# An antibody Fv against a Streptomyces heme-binding protein

Target heme-binding protein: MRGSVTVLDAGGHLLGFRRDDAAVLISGETSTRKAYTALQLDTPTADLVELVRPDGLFHTLPTALDRPLLFLAGGVPLHRDGRLIGAIGFGGGAPEQDHRIVTAAIAEADLA

Starting antibody Fv: VH: DVQLQESGPSLVKPSQTLSLTCSVTGDSVRSSLWSWIRKFPGNRLEYMGYVMSPRLKGYNPSLKSRISITRDTSKNQYYLDLNSVTTEDTATYYCANGSLEYWGQGTLVTVSA VL: DIVLTQSPATLSVTPGNSVSLSCRASQSIDKRLHWYQQKSHESPRLLIKYANRLESGIPSRFSGSGSGTDFTLSINSVETEDFGMYFCQQSYELPLTFGGGTKLEIK

Here is the predicted structure of the unmutated complex.
């Protein structure tokens, strides 16, 4: 699937960004917001989806904060030696496919 | 088939820190939200707080800065630390998942000199 | 915090009769109200979630109703194993809160 990838450091600063020539333009923003969300909550965005549904425990969270959060799968925090060092996000495909893309990239880079 | 089991001391002296462990089997601590609840003498239940990740946790305001809930994903455990306890903290402590569907068996902690 | 007020505090019933337990919320919580049973020396057991959804493995003699602020747990033809404490719990906002309980006892 064609899309965009965003990598943030632990402070939320951009470390890397790439958009495929054929990726939809919004994929850059969604990849960045997924990375930001995963970083801020130190949680894969895939694990947050059910919590923010209307019957979920955090059902008010998507509208409660004036922050660029995006609760779609495809964002994952990055750790080294148990420490949060950043986050990665992918946008442009189905959310579950975006999640598989970033988890495969993390496994290849030996980052968790 | 999720199972939770509390462990820790049954007797704690006033002013000390109460530390409890919840061991989880049948699910990963990393991927879910986990809670602590306590039941006082007289059948009053109090939700204490939750943890999902180091940056996604929340505590009952009634406990203010005395409470800390943490996890260790490598051991598949999460923890309760309650500082500066008094006899008012004598209760049965339960660990449970986020929806409070699965509960541990509970552990009675008595705070006494 | 959302306060849940349960009534009556104690309910005496002869097995075979039916009962209703009340839970009132201090503000509207839609249908985010759950019912638990707790017997002596046991953990709470979830019976009903979201006001009226019976949990798997719970006998059909248990049912729940209500929305907003007023909720009812009904037990048709009470059996001897039903005696114990019953708690309501809201999940509308954090902190999660529980009612003070109703003790169901043999008459």
């Amino acid at each position: 699937m064609r899309g965009s990838v965003t990598v943030l450091d632990a402070g939320g600063h951009l470390l890397g960004f790439r958009r495929d020539d054929a990726a939809v333009l919004i994929s850059g923003e969604t990849s960045t917001r997924k990375a930001y969300t995963a970083l801020q909550l130190d949680t894969p965005t895939a694990d947050l989806v059910e919590l923010v549904r209307p019957d979920g425990l955090f059902h008010t969270l998507p509208t409660a904060l004036d922050r660029p959060l995006l609760f779609l799968a495809g964002g994952v925090p990055l750790h080294r030696d148990g420490r949060l060092i950043g986050a990665i996000g992918f946008g442009g495909g189905a959310p579950e496919q975006d999640h598989r893309i970033v988890t495969a990239a993390i496994a290849e880079a030996d980052l968790a | 088939d999720v199972q939770l089991q509390e462990s820790g001391p049954s007797l704690v002296k006033p002013s000390q820190t109460l530390s409890l462990t919840c061991s989880v089997t049948g699910d990963s601590v990393r991927s879910s939200l986990w809670s602590w609840i306590r039941k006082f003498p007289g059948n009053r239940l109090e939700y204490m707080g939750y943890v999902m990740s180091p940056r996604l946790k929340g505590y009952n305001p009634s406990l203010k800065s005395r409470i800390s809930i943490t996890r260790d994903t490598s051991k598949n455990q999460y923890y309760l630390d309650l500082n500066s306890v008094t006899t008012e903290d004598t209760a049965t402590y339960y660990c449970a998942n986020g929806s409070l569907e699965y509960w541990g068996q509970g552990t009675l902690v008595t705070v006494s000199a | 915090d959302i306060v849940l007020t349960q009534s009556p505090a104690t309910l005496s019933v002869t097995p075979g009769n039916s009962v209703s337990l009340s839970c009132r919320a201090s503000q509207s919580i839609d249908k985010r109200l759950h019912w638990y049973q707790q017997k002596s020396h046991e953990s709470p057991r979830l019976l009903i979630k979201y006001a009226n959804r019976l949990e798997s493995g719970i006998p059909s003699r248990f049912s729940g109703s209500g929305s907003g602020t007023d909720f009812t747990l009904s037990i048709n033809s009470v059996e001897t194993e039903d005696f114990g404490m019953y708690f309501c719990q809201q999940s509308y906002e954090l902190p999660l809160t529980f009612g003070g309980g109703t003790k169901l006892e043999i008459k």

The site combined two neighbouring stretches of the target. One ran from L39 to L51, was largely helical, and faced the heavy-chain CDR-H2. The other, P54 to H59, was mostly loop and offered the hydrophobic L57 and F58 to both antibody chains. Residues are numbered sequentially along each chain, not by an antibody convention. All structures and binding outcomes here were computed, not measured.

## The light chain along target D55 to H59

The first mutant was light-chain Y92→N/L94→M. Y92 had hydrogen-bonded through its backbone to target H59, and L94 had rested against target F58. The pair was predicted to improve binding and was carried forward. N92 kept the backbone bond, M94 met target L57 instead, and light-chain R32 lost a bond to the target G56 backbone. The tyrosine ring seemed dispensable, but neither replacement could be credited alone.

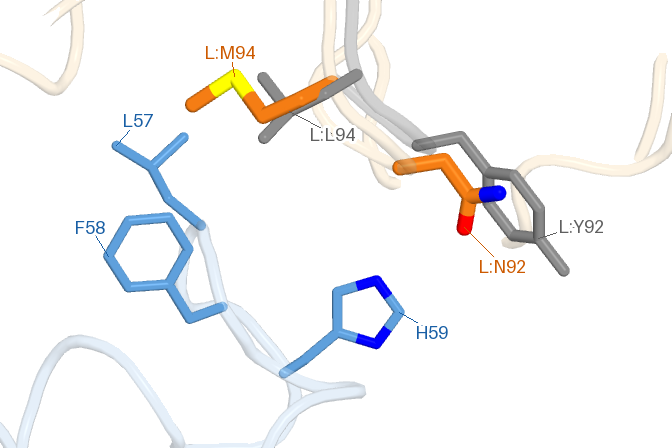
Light-chain Y92→N/L94→M is shown with target L57, F58 and H59, with old side chains gray, new ones orange and target residues blue. Throughout, dashed lines are the polar contacts of just the one model drawn; only those that persist from model to model count as bonds in the text.

Light-chain Y50→H replaced a tyrosine that lay against target D55 and hydrogen-bonded to its backbone. The calculation favored it, and it joined the best design so far. H50 still touched D55 but made no hydrogen bond. A smaller polar ring may have suited this acidic neighbour, though the contacts did not explain the gain.

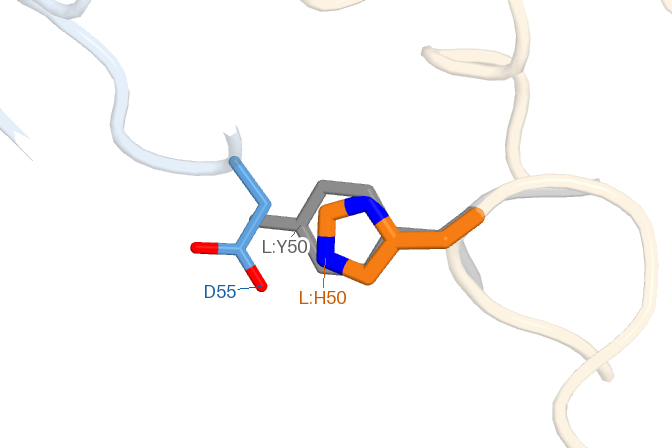
Light-chain Y50→H is shown beside target D55.

## CDR-H2 and its partners around target L41 and F58

Heavy-chain P54→I changed a proline that only grazed target D42. It came out behind in the prediction and was dropped. I54 gained a backbone hydrogen bond to D42, so the loss may have arisen within the binder, where proline's ring could have held the loop in shape.

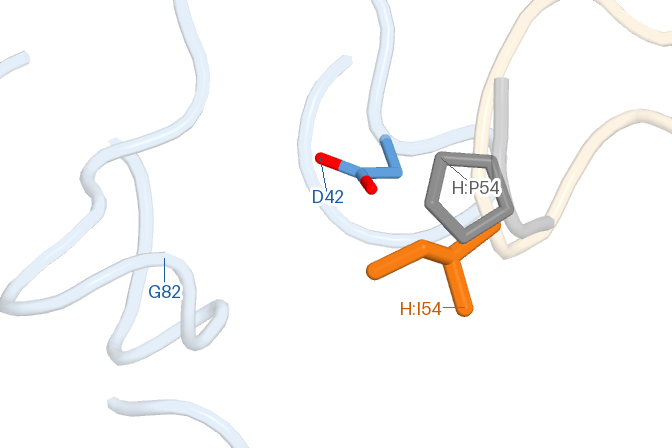
Heavy-chain P54→I is shown with target D42 and G82.

Heavy-chain Y50→R/M52→P altered two residues: Y50 had leaned on target F58, and M52 on target T43, D47 and L51. The calculation strongly disfavored the pair. The binder shifted, with R50 still at F58 and P52 now at target L41. Heavy-chain R30 reached target T43 and H79, but heavy-chain L33 left target L57, and heavy-chain S53 lost its bonds to the target L41 and D42 backbone. The new contacts apparently did not make up for the old ones.

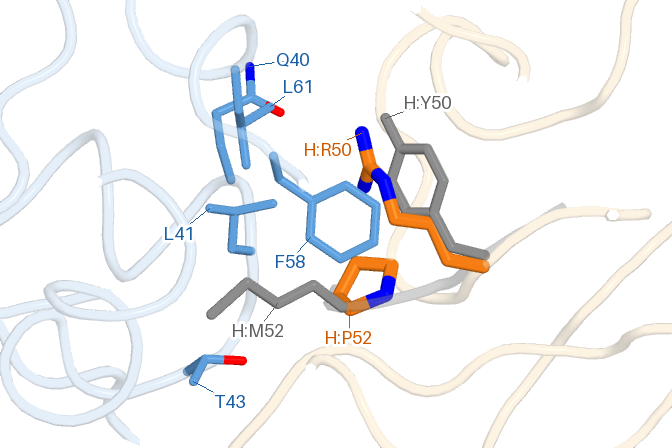
Heavy-chain Y50→R/M52→P is shown with target Q40, L41, T43, F58 and L61, with the old binder laid onto the new pose.

Heavy-chain R55→P replaced an arginine that hydrogen-bonded to the target L39 backbone and lay across target Q40, L41, D42 and L84. It was predicted to impair binding severely. P55 touched only L41 and D42, and heavy-chain S53 lost its bond to the D42 backbone. Proline probably lacked the reach and the hydrogen-bond donor needed here.

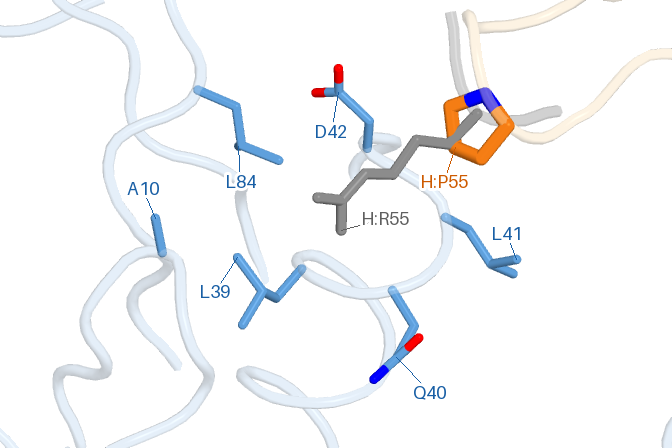
Heavy-chain R55→P is shown with target A10, L39, Q40, L41, D42 and L84.

The next mutant combined heavy-chain L56→A/light-chain L96→M, at leucines touching target F58 and L57, respectively. It fell far behind in the prediction. The complex could not be modelled reliably, so its contacts were unknown. Disturbing the cover over both hydrophobic residues was a plausible cause.

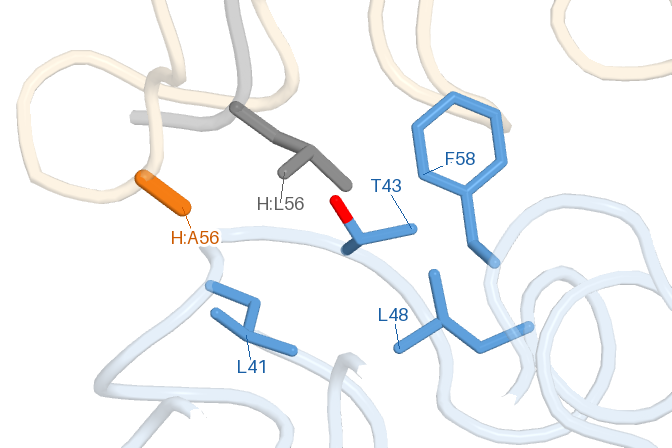
Heavy-chain L56→A is shown with target L41, T43, L48 and F58.

Heavy-chain Y50→R was then tried alone, removing the ring that met target F58. The calculation strongly disfavored it and gave no trustworthy placement. A charged, flexible side chain was probably a poor substitute for an aromatic partner. This replacement could have sufficed to spoil the earlier Y50→R/M52→P mutant, leaving the effect of M52→P unresolved.

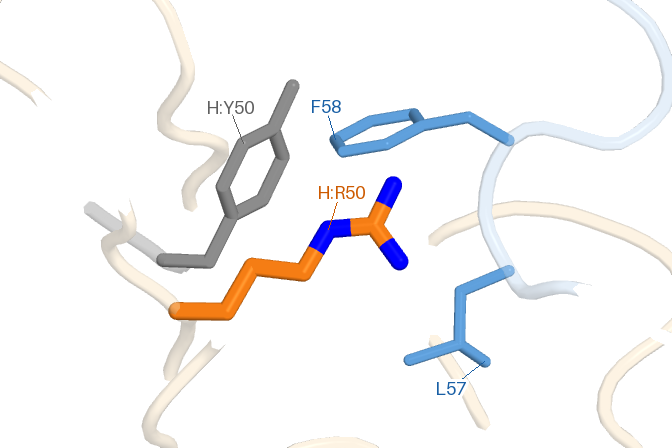
Heavy-chain Y50→R is shown with target L57 and F58.

Heavy-chain L56→I/light-chain N92→R changed a contact with target F58 and the residue whose backbone bonded to target H59. Predicted binding was much poorer, and the binding geometry was uncertain. Isoleucine branches nearer the backbone than leucine, while arginine adds length and charge; either might have fitted badly.

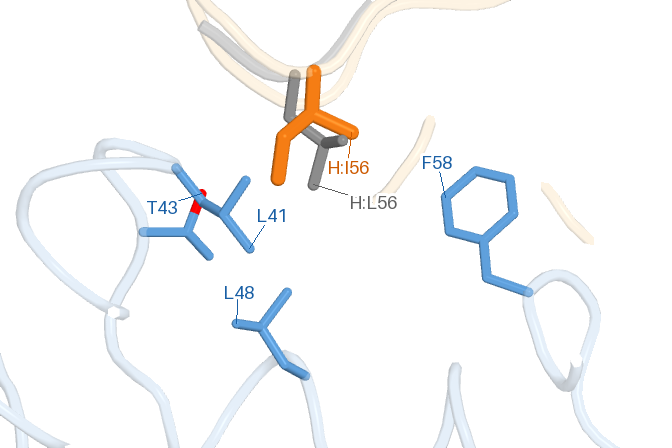
Heavy-chain L56→I is shown with target L41, T43, L48 and F58.

## CDR-H3 and the surrounding loops of both chains

Heavy-chain S99→D replaced a serine at the very edge of contact with target L57. Predicted binding was essentially unchanged, and the serine was retained. D99 was just as marginal, suggesting that neither short side chain reached far enough to matter.

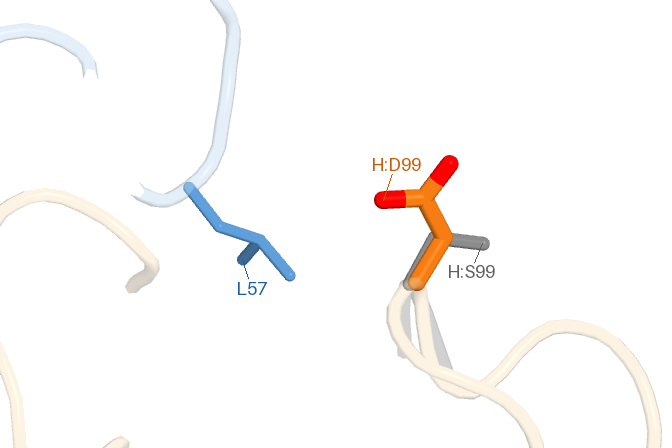
Heavy-chain S99→D is shown beside target L57.

Heavy-chain S99→H/light-chain R32→N changed that serine together with an arginine that hydrogen-bonded to the target P54 backbone and to target H59. The mutant was strongly disfavored by the calculation, which found no dependable arrangement. Asparagine may have been too short to bridge those residues, but the histidine's contribution could not be separated.

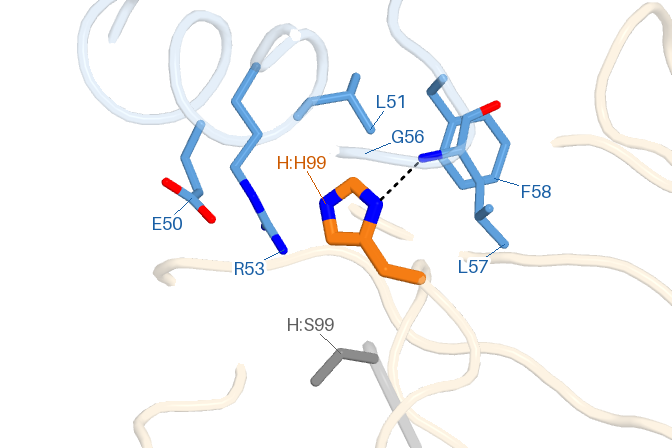
Heavy-chain S99→H is shown with target E50, L51, R53, G56, L57 and F58.

Heavy-chain R55→A shortened the side chain that spanned target L39 to D42 and L84. The prediction put it far behind. Like proline, alanine kept only the L41 and D42 contacts. Two different substitutes giving the same result suggested that the arginine's length and its bond to L39 mattered, beyond any backbone strain from proline.

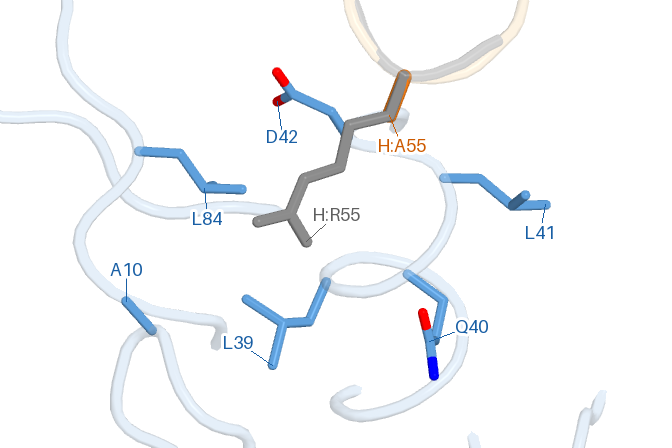
Heavy-chain R55→A is shown with target A10, L39, Q40, L41, D42 and L84.

In heavy-chain L33→S/light-chain N92→I, the leucine had touched both target L57 and F58, and the asparagine's backbone had bonded to target H59. The pair was predicted to impair binding greatly and yielded no reliable complex. A small polar serine would likely cover the hydrophobic patch poorly, although I92 may also have contributed.

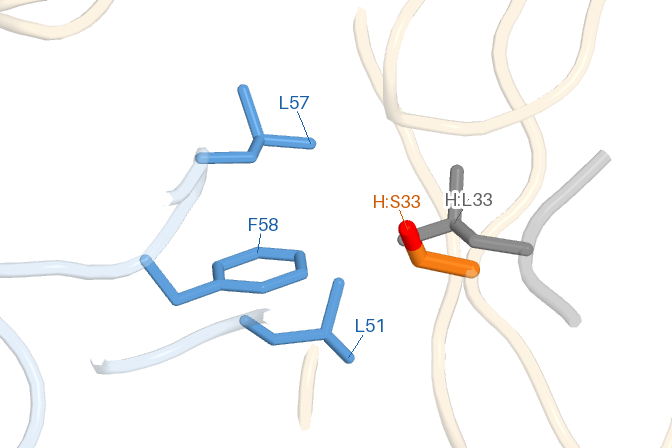
Heavy-chain L33→S is shown with target L51, L57 and F58.

Heavy-chain L56→I/light-chain L96→A returned to the leucines against target F58 and L57. This mutant also came out far behind in the prediction, with its placement unresolved. Alanine could have left a gap beside L57. Every mutant altering heavy-chain L56 had fared badly, but each carried a second replacement.

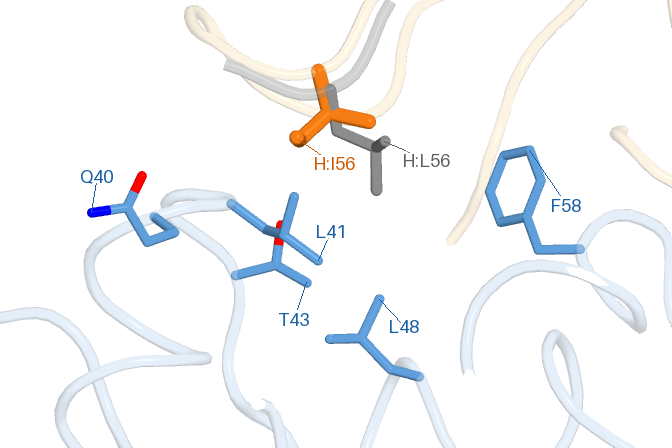
Heavy-chain L56→I is shown with target Q40, L41, T43, L48 and F58, with the mutant laid onto the earlier design's pose.

Light-chain R32→K kept the positive charge at the residue bonded to target P54 and H59. The calculation disfavored it. K32 retained the P54 backbone bond and still touched H59, but no longer hydrogen-bonded to it, while light-chain M94 registered contact with target L57. Arginine's broad guanidinium group probably served two partners better than lysine's single amine.

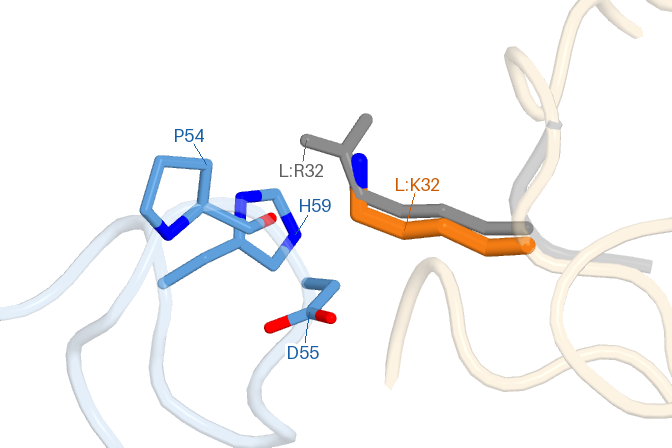
Light-chain R32→K is shown with target P54, D55 and H59.

Light-chain H50→Y/N92→F restored the starting tyrosine beside target D55 and placed a ring at the residue bonded to target H59. Predicted binding dropped sharply. Yet Y50 regained its bond to the D55 backbone, F92 kept the backbone bond and added contact with H59, and light-chain R32 gained contacts with target D55 and G56. These additions did not explain the loss, though it agreed with the earlier gains when tyrosines left both positions.

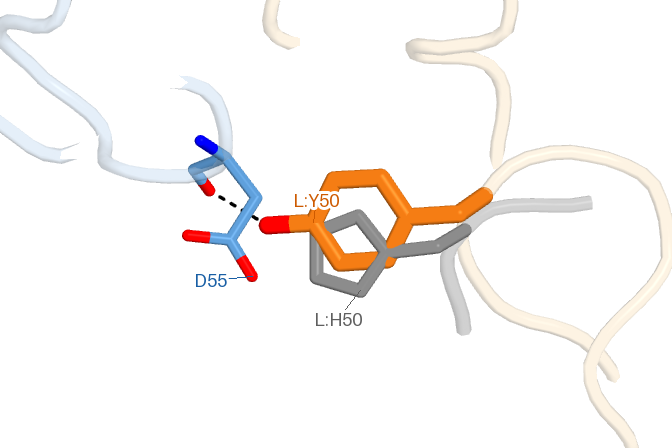
Light-chain H50→Y is shown beside target D55.

Heavy-chain S99→Y put a large aromatic residue where serine had scarcely reached target L57. It was predicted to improve binding and was kept. Y99 lay against target L51, G56 and L57 and hydrogen-bonded to the L57 backbone. It probably filled space that serine and aspartate had left empty.

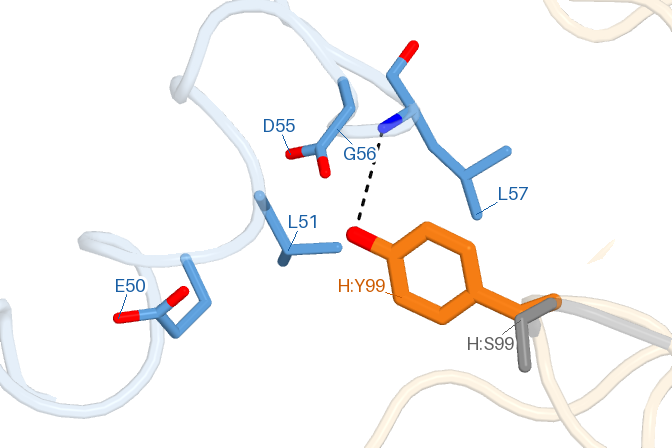
Heavy-chain S99→Y is shown with target E50, L51, D55, G56 and L57.

## The whole interface

The best design overall carried heavy-chain S99→Y and light-chain Y50→H/Y92→N/L94→M. It came out far ahead of the starting design in the prediction, with a confidently modelled interface.

Final antibody Fv: VH: DVQLQESGPSLVKPSQTLSLTCSVTGDSVRSSLWSWIRKFPGNRLEYMGYVMSPRLKGYNPSLKSRISITRDTSKNQYYLDLNSVTTEDTATYYCANGYLEYWGQGTLVTVSA VL: DIVLTQSPATLSVTPGNSVSLSCRASQSIDKRLHWYQQKSHESPRLLIKHANRLESGIPSRFSGSGSGTDFTLSINSVETEDFGMYFCQQSNEMPLTFGGGTKLEIK

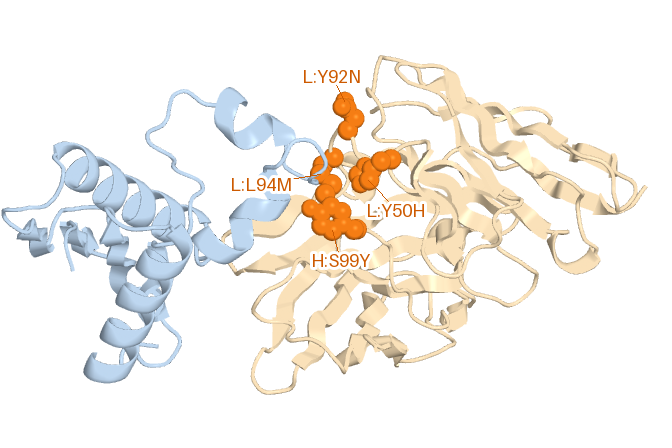
The final complex is shown with the target pale blue, the binder pale orange, and side chains differing from the start as orange spheres.

The predictions favored hydrophobic cover for target L57 and F58, supplied by heavy-chain L33, Y50 and L56 and light-chain M94 and L96, and extended toward target L51 by heavy-chain Y99. Evidence for the two tyrosines came from single replacements, whereas the leucines and methionine were tested only in pairs.

Around that patch, the predictions favored long hydrogen-bond donors: heavy-chain R55 at target L39 and light-chain R32 between target P54 and H59. They also favored keeping heavy-chain P54, beside the S53 that bonded to target L41, D42 and T43, and using modest polar residues at light-chain 50 and, less certainly, 92. They argued against shortening either arginine, putting charge at heavy-chain 50 beside target F58, or judging a replacement by its added contacts alone.